# Fitting a minibinder to the hydrolase YfnB

How can a small helical protein hold a surface that mixes oily side chains with charges of both signs? It must cover the hydrophobic groups while leaving the charged ones with partners or access to water. This is the problem posed by our target, the HAD-hydrolase YfnB from Lactobacillus helveticus.

Target sequence: MQEQTRLVKGATDFLDEVSGSLRMILLAKETRTQIEPRLAPTELLSSFDFAYFADDFKVKLPSKNIFFKILKDHPEIDPDNTLVIGTNLDEEIQGAENANLKSLWLAPKKDKIPISPRPTLHLSKLADLDFLSRSQLTVIIDICNLERMIL

Starting binder, 91 residues: MSEEEFEKELEKEFKELIDKLYEKALAYMGEEQRQEMISFVIKQFLNQKQLERREKGLPSYSEEELKEKKEKLLKIANKRYKELEEEKKKQ

The predicted pose of the binder on its target:
């Protein structure tokens, strides 16, 4: 109960801050049936313009084909104006590098930036991304896993 | 708003953006990643300025103007980074 409440508040605070200035795409690492029961009471899905789940793909992260399918489905998205946000170097950050997309690695400041994969940004808090709140960015993010790290 | 007023505010806003970015990230990066991050931030900043120009009824920047501004803003960012590094040493 308390863990679910913090997830909703942290996620909605972030989405409220960036909503209207960013195109938001959810990329969940689990299937829709695994995630939907956790998200249904939170209304988090309504804050995303599009959502993708593991069962939407024949491959898994860090395959670049995850991102190529998303970009193909949305030809209006400029890959050079897209940011993949995540905490897992071996999955979404490596996948972004494989797809030649910019990435934000969320990790404590004490964690050193690796040589490979090479994130574009390294921040310890999602709230610190406020300097981009007015950009016309497309953001791809797994908010469910992110909340466990942020809280 | 005039072109001259827009340009004066653009550079002021960008320097303020670099100050925030330094505190949150640039101070902790090596040169290669710092340059990549600055380039990314400049792209996002100029995309936002194009939208602001449209809202204010100013002509959109041409492709050539954007190239010139990217180069100018990169110089401004690197100069400001060095100034902030010097200020940190005096503390």
């Amino acid at each position: 109960m308390q863990e679910q409440t913090r997830l909703v508040k942290g996620a909605t605070d972030f989405l409220d801050e960036v909503s209207g200035s960013l195109r938001m795409i959810l990329l969940a690492k689990e299937t829709r049936t695994q995630i939907e029961p956790r998200l249904a009471p939170t209304e988090l899905l309504s804050s995303f313009d599009f959502a993708y789940f593991a069962d939407d793909f024949k491959v898994k992260l860090p395959s670049k084909n995850i991102f190529f399918k998303i970009l193909k489905d949305h030809p209006e998205i400029d890959p050079d104006n897209t940011l993949v946000i995540g905490t897992n170097l071996d999955e979404e950050i490596q996948g972004a590098e494989n797809a030649n997309l910019k990435s934000l690695w969320l990790a404590p400041k004490k964690d050193k930036i690796p040589i490979s994969p090479r994130p574009t940004l390294h921040l310890s808090k999602l709230a610190d991304l406020d300097f981009l709140s007015r950009s016309q960015l497309t953001v791809i993010i797994d908010i469910c896993n992110l909340e466990r790290m942020i809280l | 708003m005039s072109e001259e007023e827009f340009e004066k505010e653009l550079e002021k806003e960008f320097k303020e953006l670099i100050d925030k970015l330094y505190e949150k990230a640039l101070a902790y990066m090596g040169e290669e990643q710092r340059q990549e991050m600055i380039s990314f931030v400049i792209k996002q900043f100029l995309n936002q300025k194009q939208l602001e120009r449209r809202e204010k009824g100013l002509p959109s920047y041409s492709e050539e103007e954007l190239k010139e501004k990217k180069e100018k803003l990169l110089k401004i960012a690197n100069k400001r980074y060095k100034e902030l590094e010097e200020e940190k040493k005096k503390q």

All structures and binding outcomes here are computed predictions, and none is measured in an experiment. Each round changes the template, meaning the best design so far, and is judged against it. Changes always refer to binder residues.

## Round 1: E36D+F40Q

Problem. In the binder's second helix, Glu36 forms a salt bridge with target Arg118, and Phe40 packs on target Lys102 and Thr120. Is E36D+F40Q likely to strengthen binding?

Solution. No, it probably weakens it greatly. The variant has no reliable predicted placement on the target. Shortening the acid or replacing the ring with a polar amide could be responsible. The template stays.

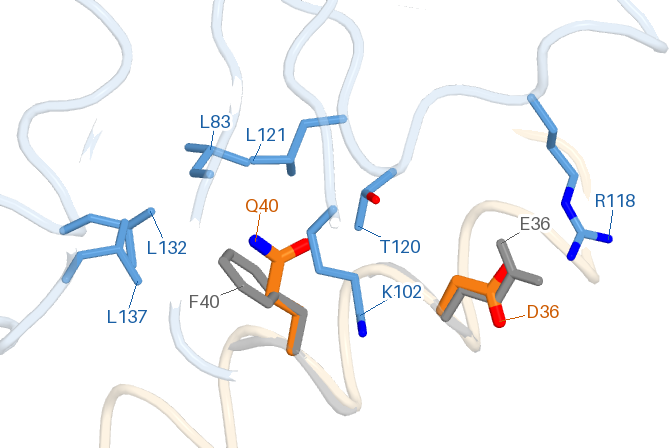
E36D+F40Q laid onto the template's pose near target Lys102, Arg118 and Thr120, with old side chains gray, new ones orange and target residues blue. Throughout, dashed lines are the polar contacts of just the one model drawn; some don't hold up in repeat predictions, and the text doesn't count them.

## Round 2: E36Q

Problem. Would E36Q, which neutralizes that same partner of target Arg118, be a gain or a loss for binding?

Solution. Neither, by prediction. Gln36 only grazes target Arg118, Pro119 and Thr120, so the salt bridge seems dispensable, perhaps because binder Glu32 also pairs with Arg118. The template stays.

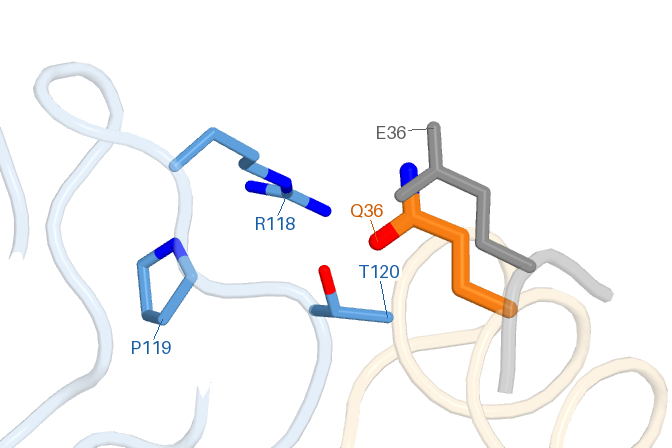
E36Q beside target Arg118, Pro119 and Thr120.

## Round 3: M29Y

Problem. Met29, in the loop between the binder's first two helices, brushes target Thr120, Leu121 and His122. Does M29Y weaken the interaction?

Solution. No, the predicted interaction tightens. Tyr29 packs on target Ile113 and His122 and hydrogen-bonds to the His122 backbone, probably filling space that methionine uses poorly. This variant becomes the template.

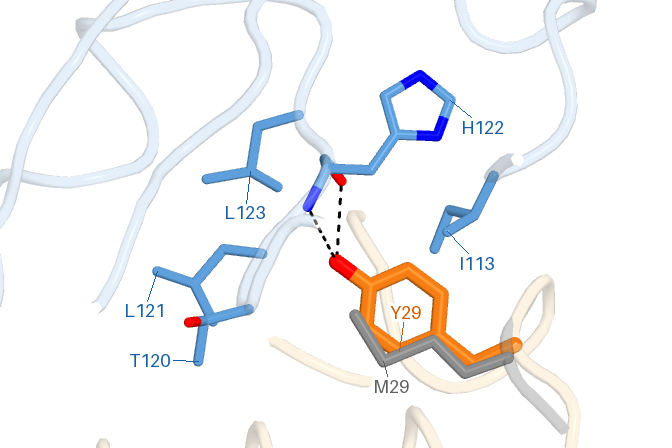
M29Y near target Ile113, Leu121 and His122.

## Round 4: V41Y+Q44T

Problem. In the second helix, Val41 packs on target Phe131. Gln44 hydrogen-bonds to target Asn81 and Ser135 and packs on Ser135 and Leu137. How should V41Y+Q44T rank against the template?

Solution. Below it in predicted binding. Tyr41 reaches target Leu121 and Asp130, while Thr44 keeps the Asn81 bond and meets Leu132. However, binder Leu17 and Leu21 lose target Phe131. The bulky ring may displace the first helix, though neither change is tested alone. The template stays.

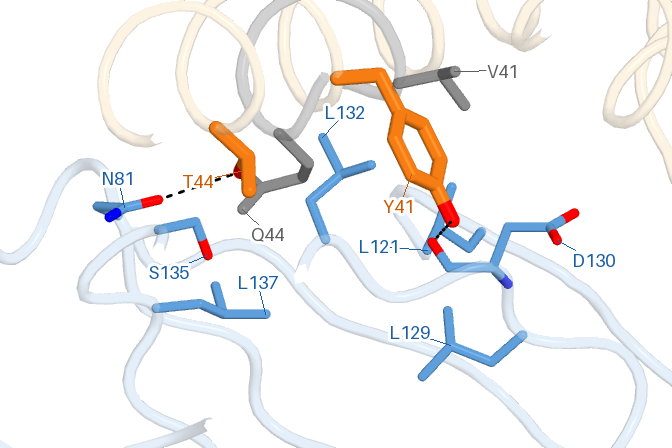
V41Y+Q44T near target Asn81, Leu121, Asp130 and Leu132.

## Round 5: Y29L

Problem. Tyr29 touches target Ile113 and His122, with a hydrogen bond to the latter's backbone. With Y29L, would the complex be more or less stable?

Solution. More stable, as modelled. Leu29 keeps only the His122 packing, but binder Met37 gains target Leu123 and binder Phe40 gains target Phe131. A slightly different seating may outweigh the lost bond. This variant becomes the template.

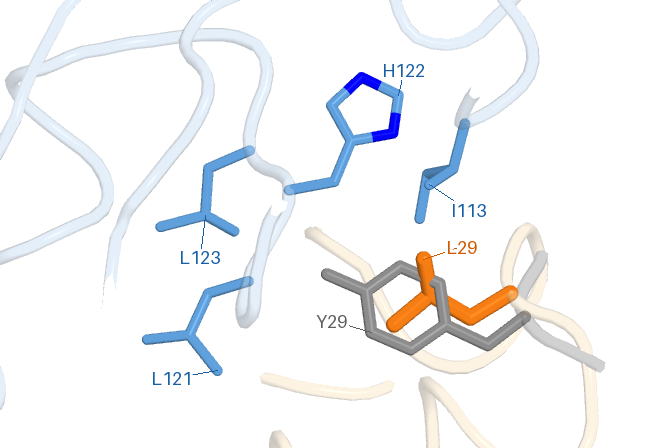
Y29L near target Ile113 and His122.

## Round 6: E32Q

Problem. Glu32, early in the second helix, forms a salt bridge with target Arg118. Does binding get worse or better with E32Q?

Solution. Worse, most likely. Gln32 still lies against the arginine but cannot form an ion pair, suggesting that charge matters here. The template stays.

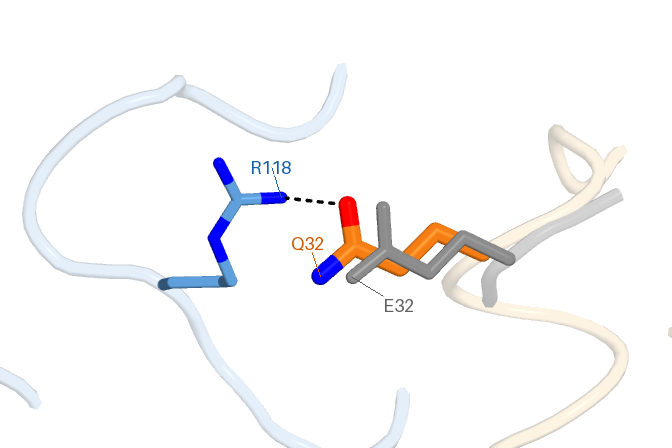
E32Q beside target Arg118.

## Round 7: L51E

Problem. Leu51, further along that helix, packs on target Arg134. Is L51E likely to strengthen binding?

Solution. No, it probably weakens it sharply. Glu51 hardly reaches Arg134 and forms no salt bridge. Arginine has a hydrocarbon stem as well as a charged tip, and leucine may suit that stem. The template stays.

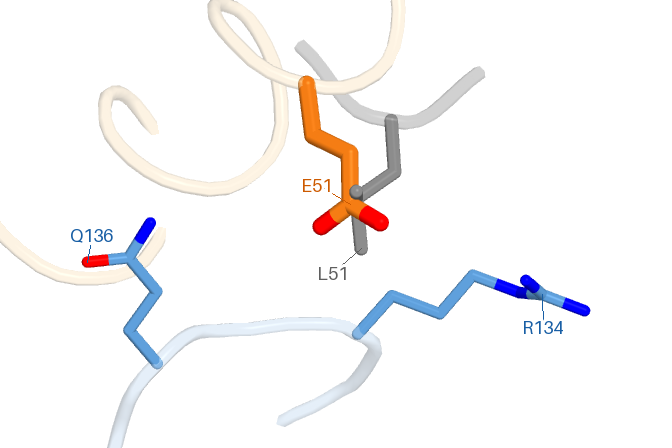
L51E near target Arg134 and Gln136.

## Round 8: A27K+L29Y

Problem. In the binder's loop, Ala27 has no lasting target contact and Leu29 packs on target His122. Would A27K+L29Y be a gain or a loss?

Solution. A large predicted loss. Tyr29 recovers its earlier contacts, while Lys27 finds no steady partner. Returning to tyrosine undoes the gain of round 5, but this pair alone cannot apportion the damage. The template stays.

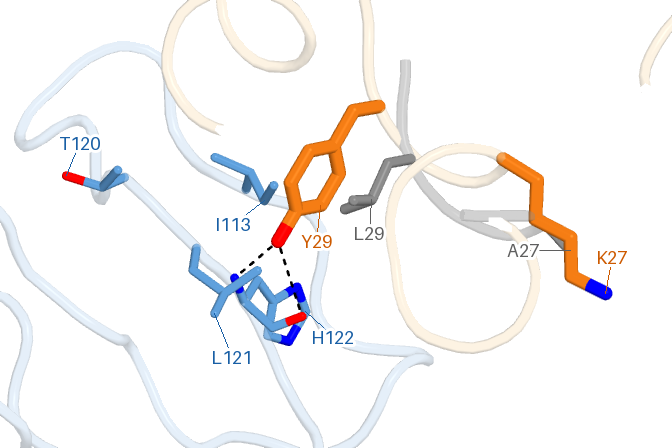
A27K+L29Y with target Ile113, Thr120, Leu121 and His122.

## Round 9: A27K

Problem. Does A27K alone, at a position with no lasting target contact, weaken the interaction?

Solution. Yes, the predicted weakening is severe, so this change could account for round 8. Lys27 again finds no partner, and binder Glu23 loses a backbone hydrogen bond to target Lys109. The loop may need a small residue to keep its shape. The template stays.

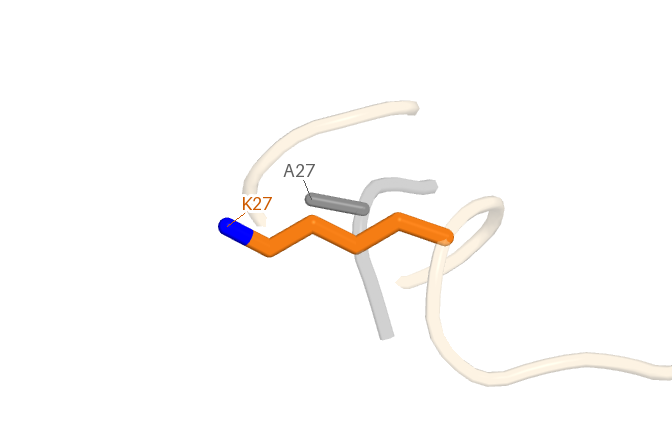
A27K, with no target residue close enough to draw.

## Round 10: E32D+E55R

Problem. Glu32 and Glu55, both in the second helix, form salt bridges with target Arg118 and Arg134, respectively. Where should E32D+E55R rank?

Solution. Far below the template in predicted binding. Both bridges vanish. Asp32 seems too short to engage Arg118, and Arg55, now alike in charge to Arg134, makes no steady contact. Their separate costs are unknown. The template stays.

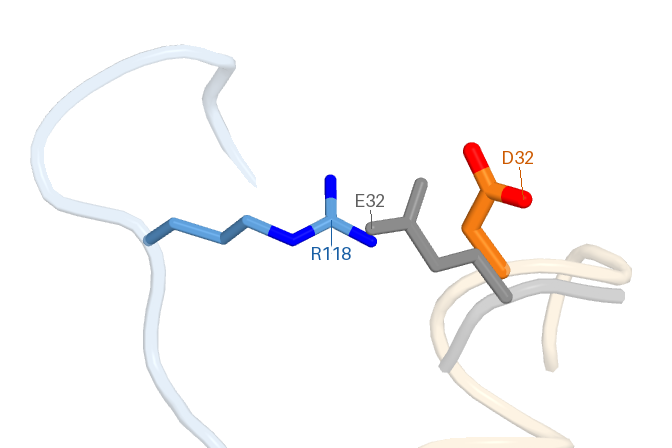
E32D beside target Arg118.

## Round 11: F40L

Problem. Phe40 now sits among target Leu83, Leu121, Phe131, Leu132 and Leu137. Would F40L make the complex more or less stable?

Solution. Much less stable, by prediction, with no trustworthy binding pose. Leucine is hydrophobic too, so this patch probably needs the ring's size and shape. That also fits round 1. The template stays.

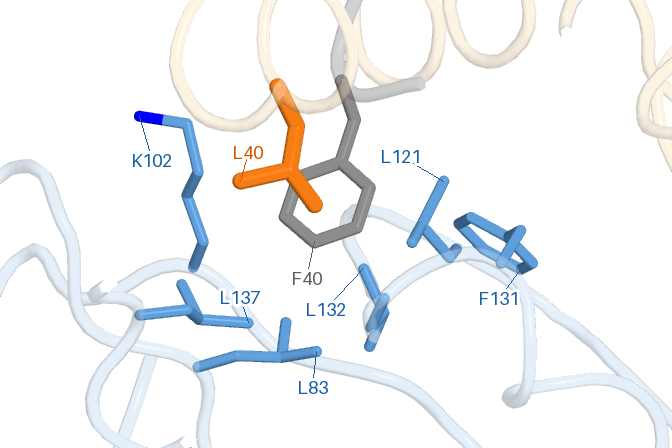
F40L among target Leu83, Leu121, Phe131, Leu132 and Leu137.

## Round 12: K24L

Problem. Lys24, in the first helix, packs on target Asp128 and forms a salt bridge with Asp130. Does binding get worse or better with K24L?

Solution. Much worse, most likely. Leu24 still touches Asp128 but offers no countercharge. Binder Lys20 takes up the bridge to Asp130, apparently without compensating. The template stays.

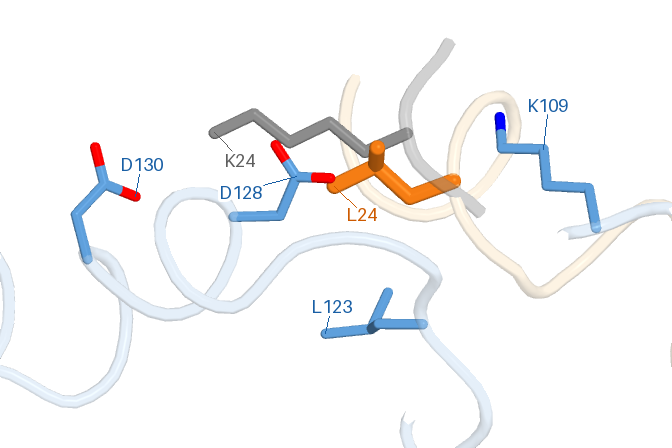
K24L near target Asp128 and Asp130.

## Round 13: Q48K+L51E

Problem. Gln48 and Leu51, in the second helix, both pack on target Arg134. Is Q48K+L51E likely to strengthen binding?

Solution. No, it probably weakens it greatly. Lys48 stays against Arg134, while Glu51 merely brushes target Gln136. L51E is already costly alone, so we learn only that lysine does not rescue it. The template stays.

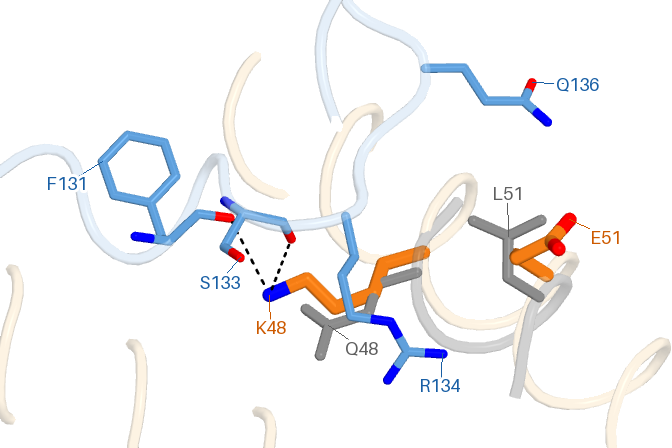
Q48K+L51E near target Arg134 and Gln136.

## Round 14: L29Y+Q44V

Problem. Leu29 packs on target His122. Gln44 hydrogen-bonds to target Asn81 and Ser135 and packs on Leu132, Ser135 and Leu137. Would L29Y+Q44V be a gain or a loss?

Solution. A predicted gain. Tyr29 regains target Ile113 and its bond to the His122 backbone. Val44 gives up glutamine's hydrogen bonds and packs on target Phe131, Leu132 and Ser135. Only Val44 distinguishes this variant from the lower-ranked design of round 3, which suggests that a compact nonpolar group suits the patch. This variant becomes the template.

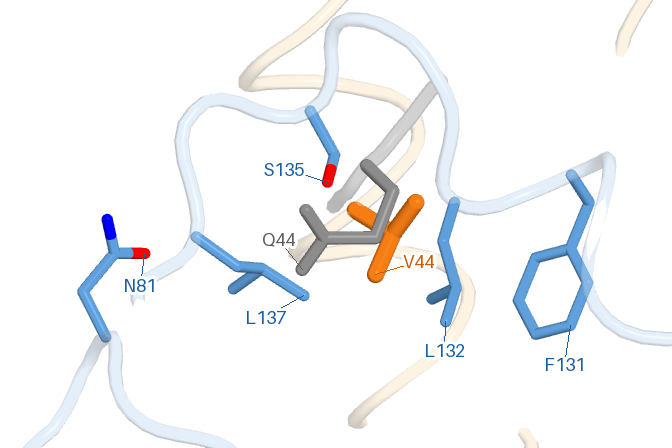
Q44V near target Phe131, Leu132 and Ser135.

## Round 15: A27K

Problem. Ala27 still has no lasting target contact. Does A27K weaken the interaction now that Tyr29 and Val44 are present?

Solution. Yes, the modelled interaction is much weaker. Lys27 remains unpartnered, and binder Val44 loses target Phe131 and Ser135. The effect seems indirect, and the contacts do not reveal its cause. The template stays.

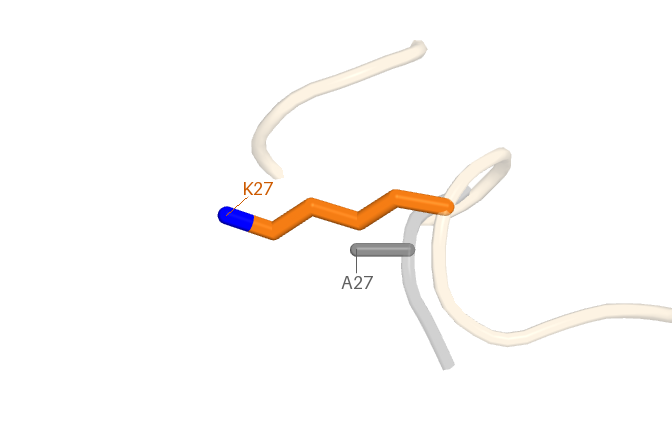
A27K, with no target residue near enough to show.

## The resulting design

The best design comes from round 14. It carries M29Y+Q44V relative to the start and ranks far above it, with a confidently predicted interface.

Final binder: MSEEEFEKELEKEFKELIDKLYEKALAYYGEEQRQEMISFVIKVFLNQKQLERREKGLPSYSEEELKEKKEKLLKIANKRYKELEEEKKKQ

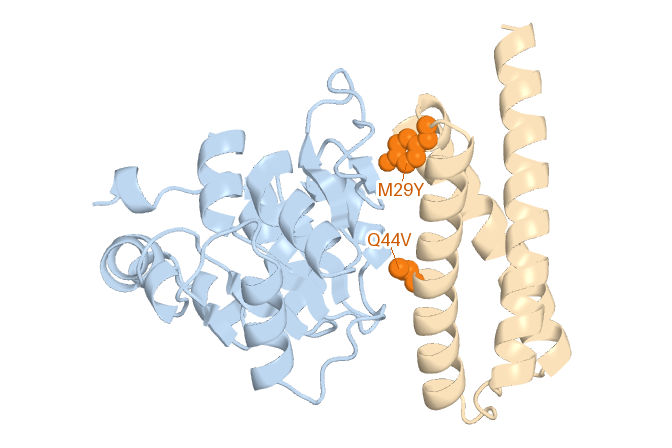
The whole final complex, with the target pale blue, the binder pale orange and the side chains that differ from the start as orange spheres.

## What this target wants

The predictions favor a hydrophobic center, with aromatic binder Phe40 against the target's leucine-rich patch and compact Val44 against target Phe131 and Leu132. At binder position 29, tyrosine and leucine both improve on methionine beside target His122. Leucine leads when position 44 is glutamine, and only tyrosine is tried with valine.

Around that center, they favor binder Lys24 by target Asp128 and Asp130, Glu32 by target Arg118, and Leu51 along target Arg134. Binder Glu55 also pairs with Arg134, though its value is not isolated, and position 36 tolerates a neutral glutamine.

They disfavor shrinking binder Phe40, removing the charge at 24 or 32, and placing glutamate at 51. They also disfavor lysine at 27, even though that position makes no steady contact with the target.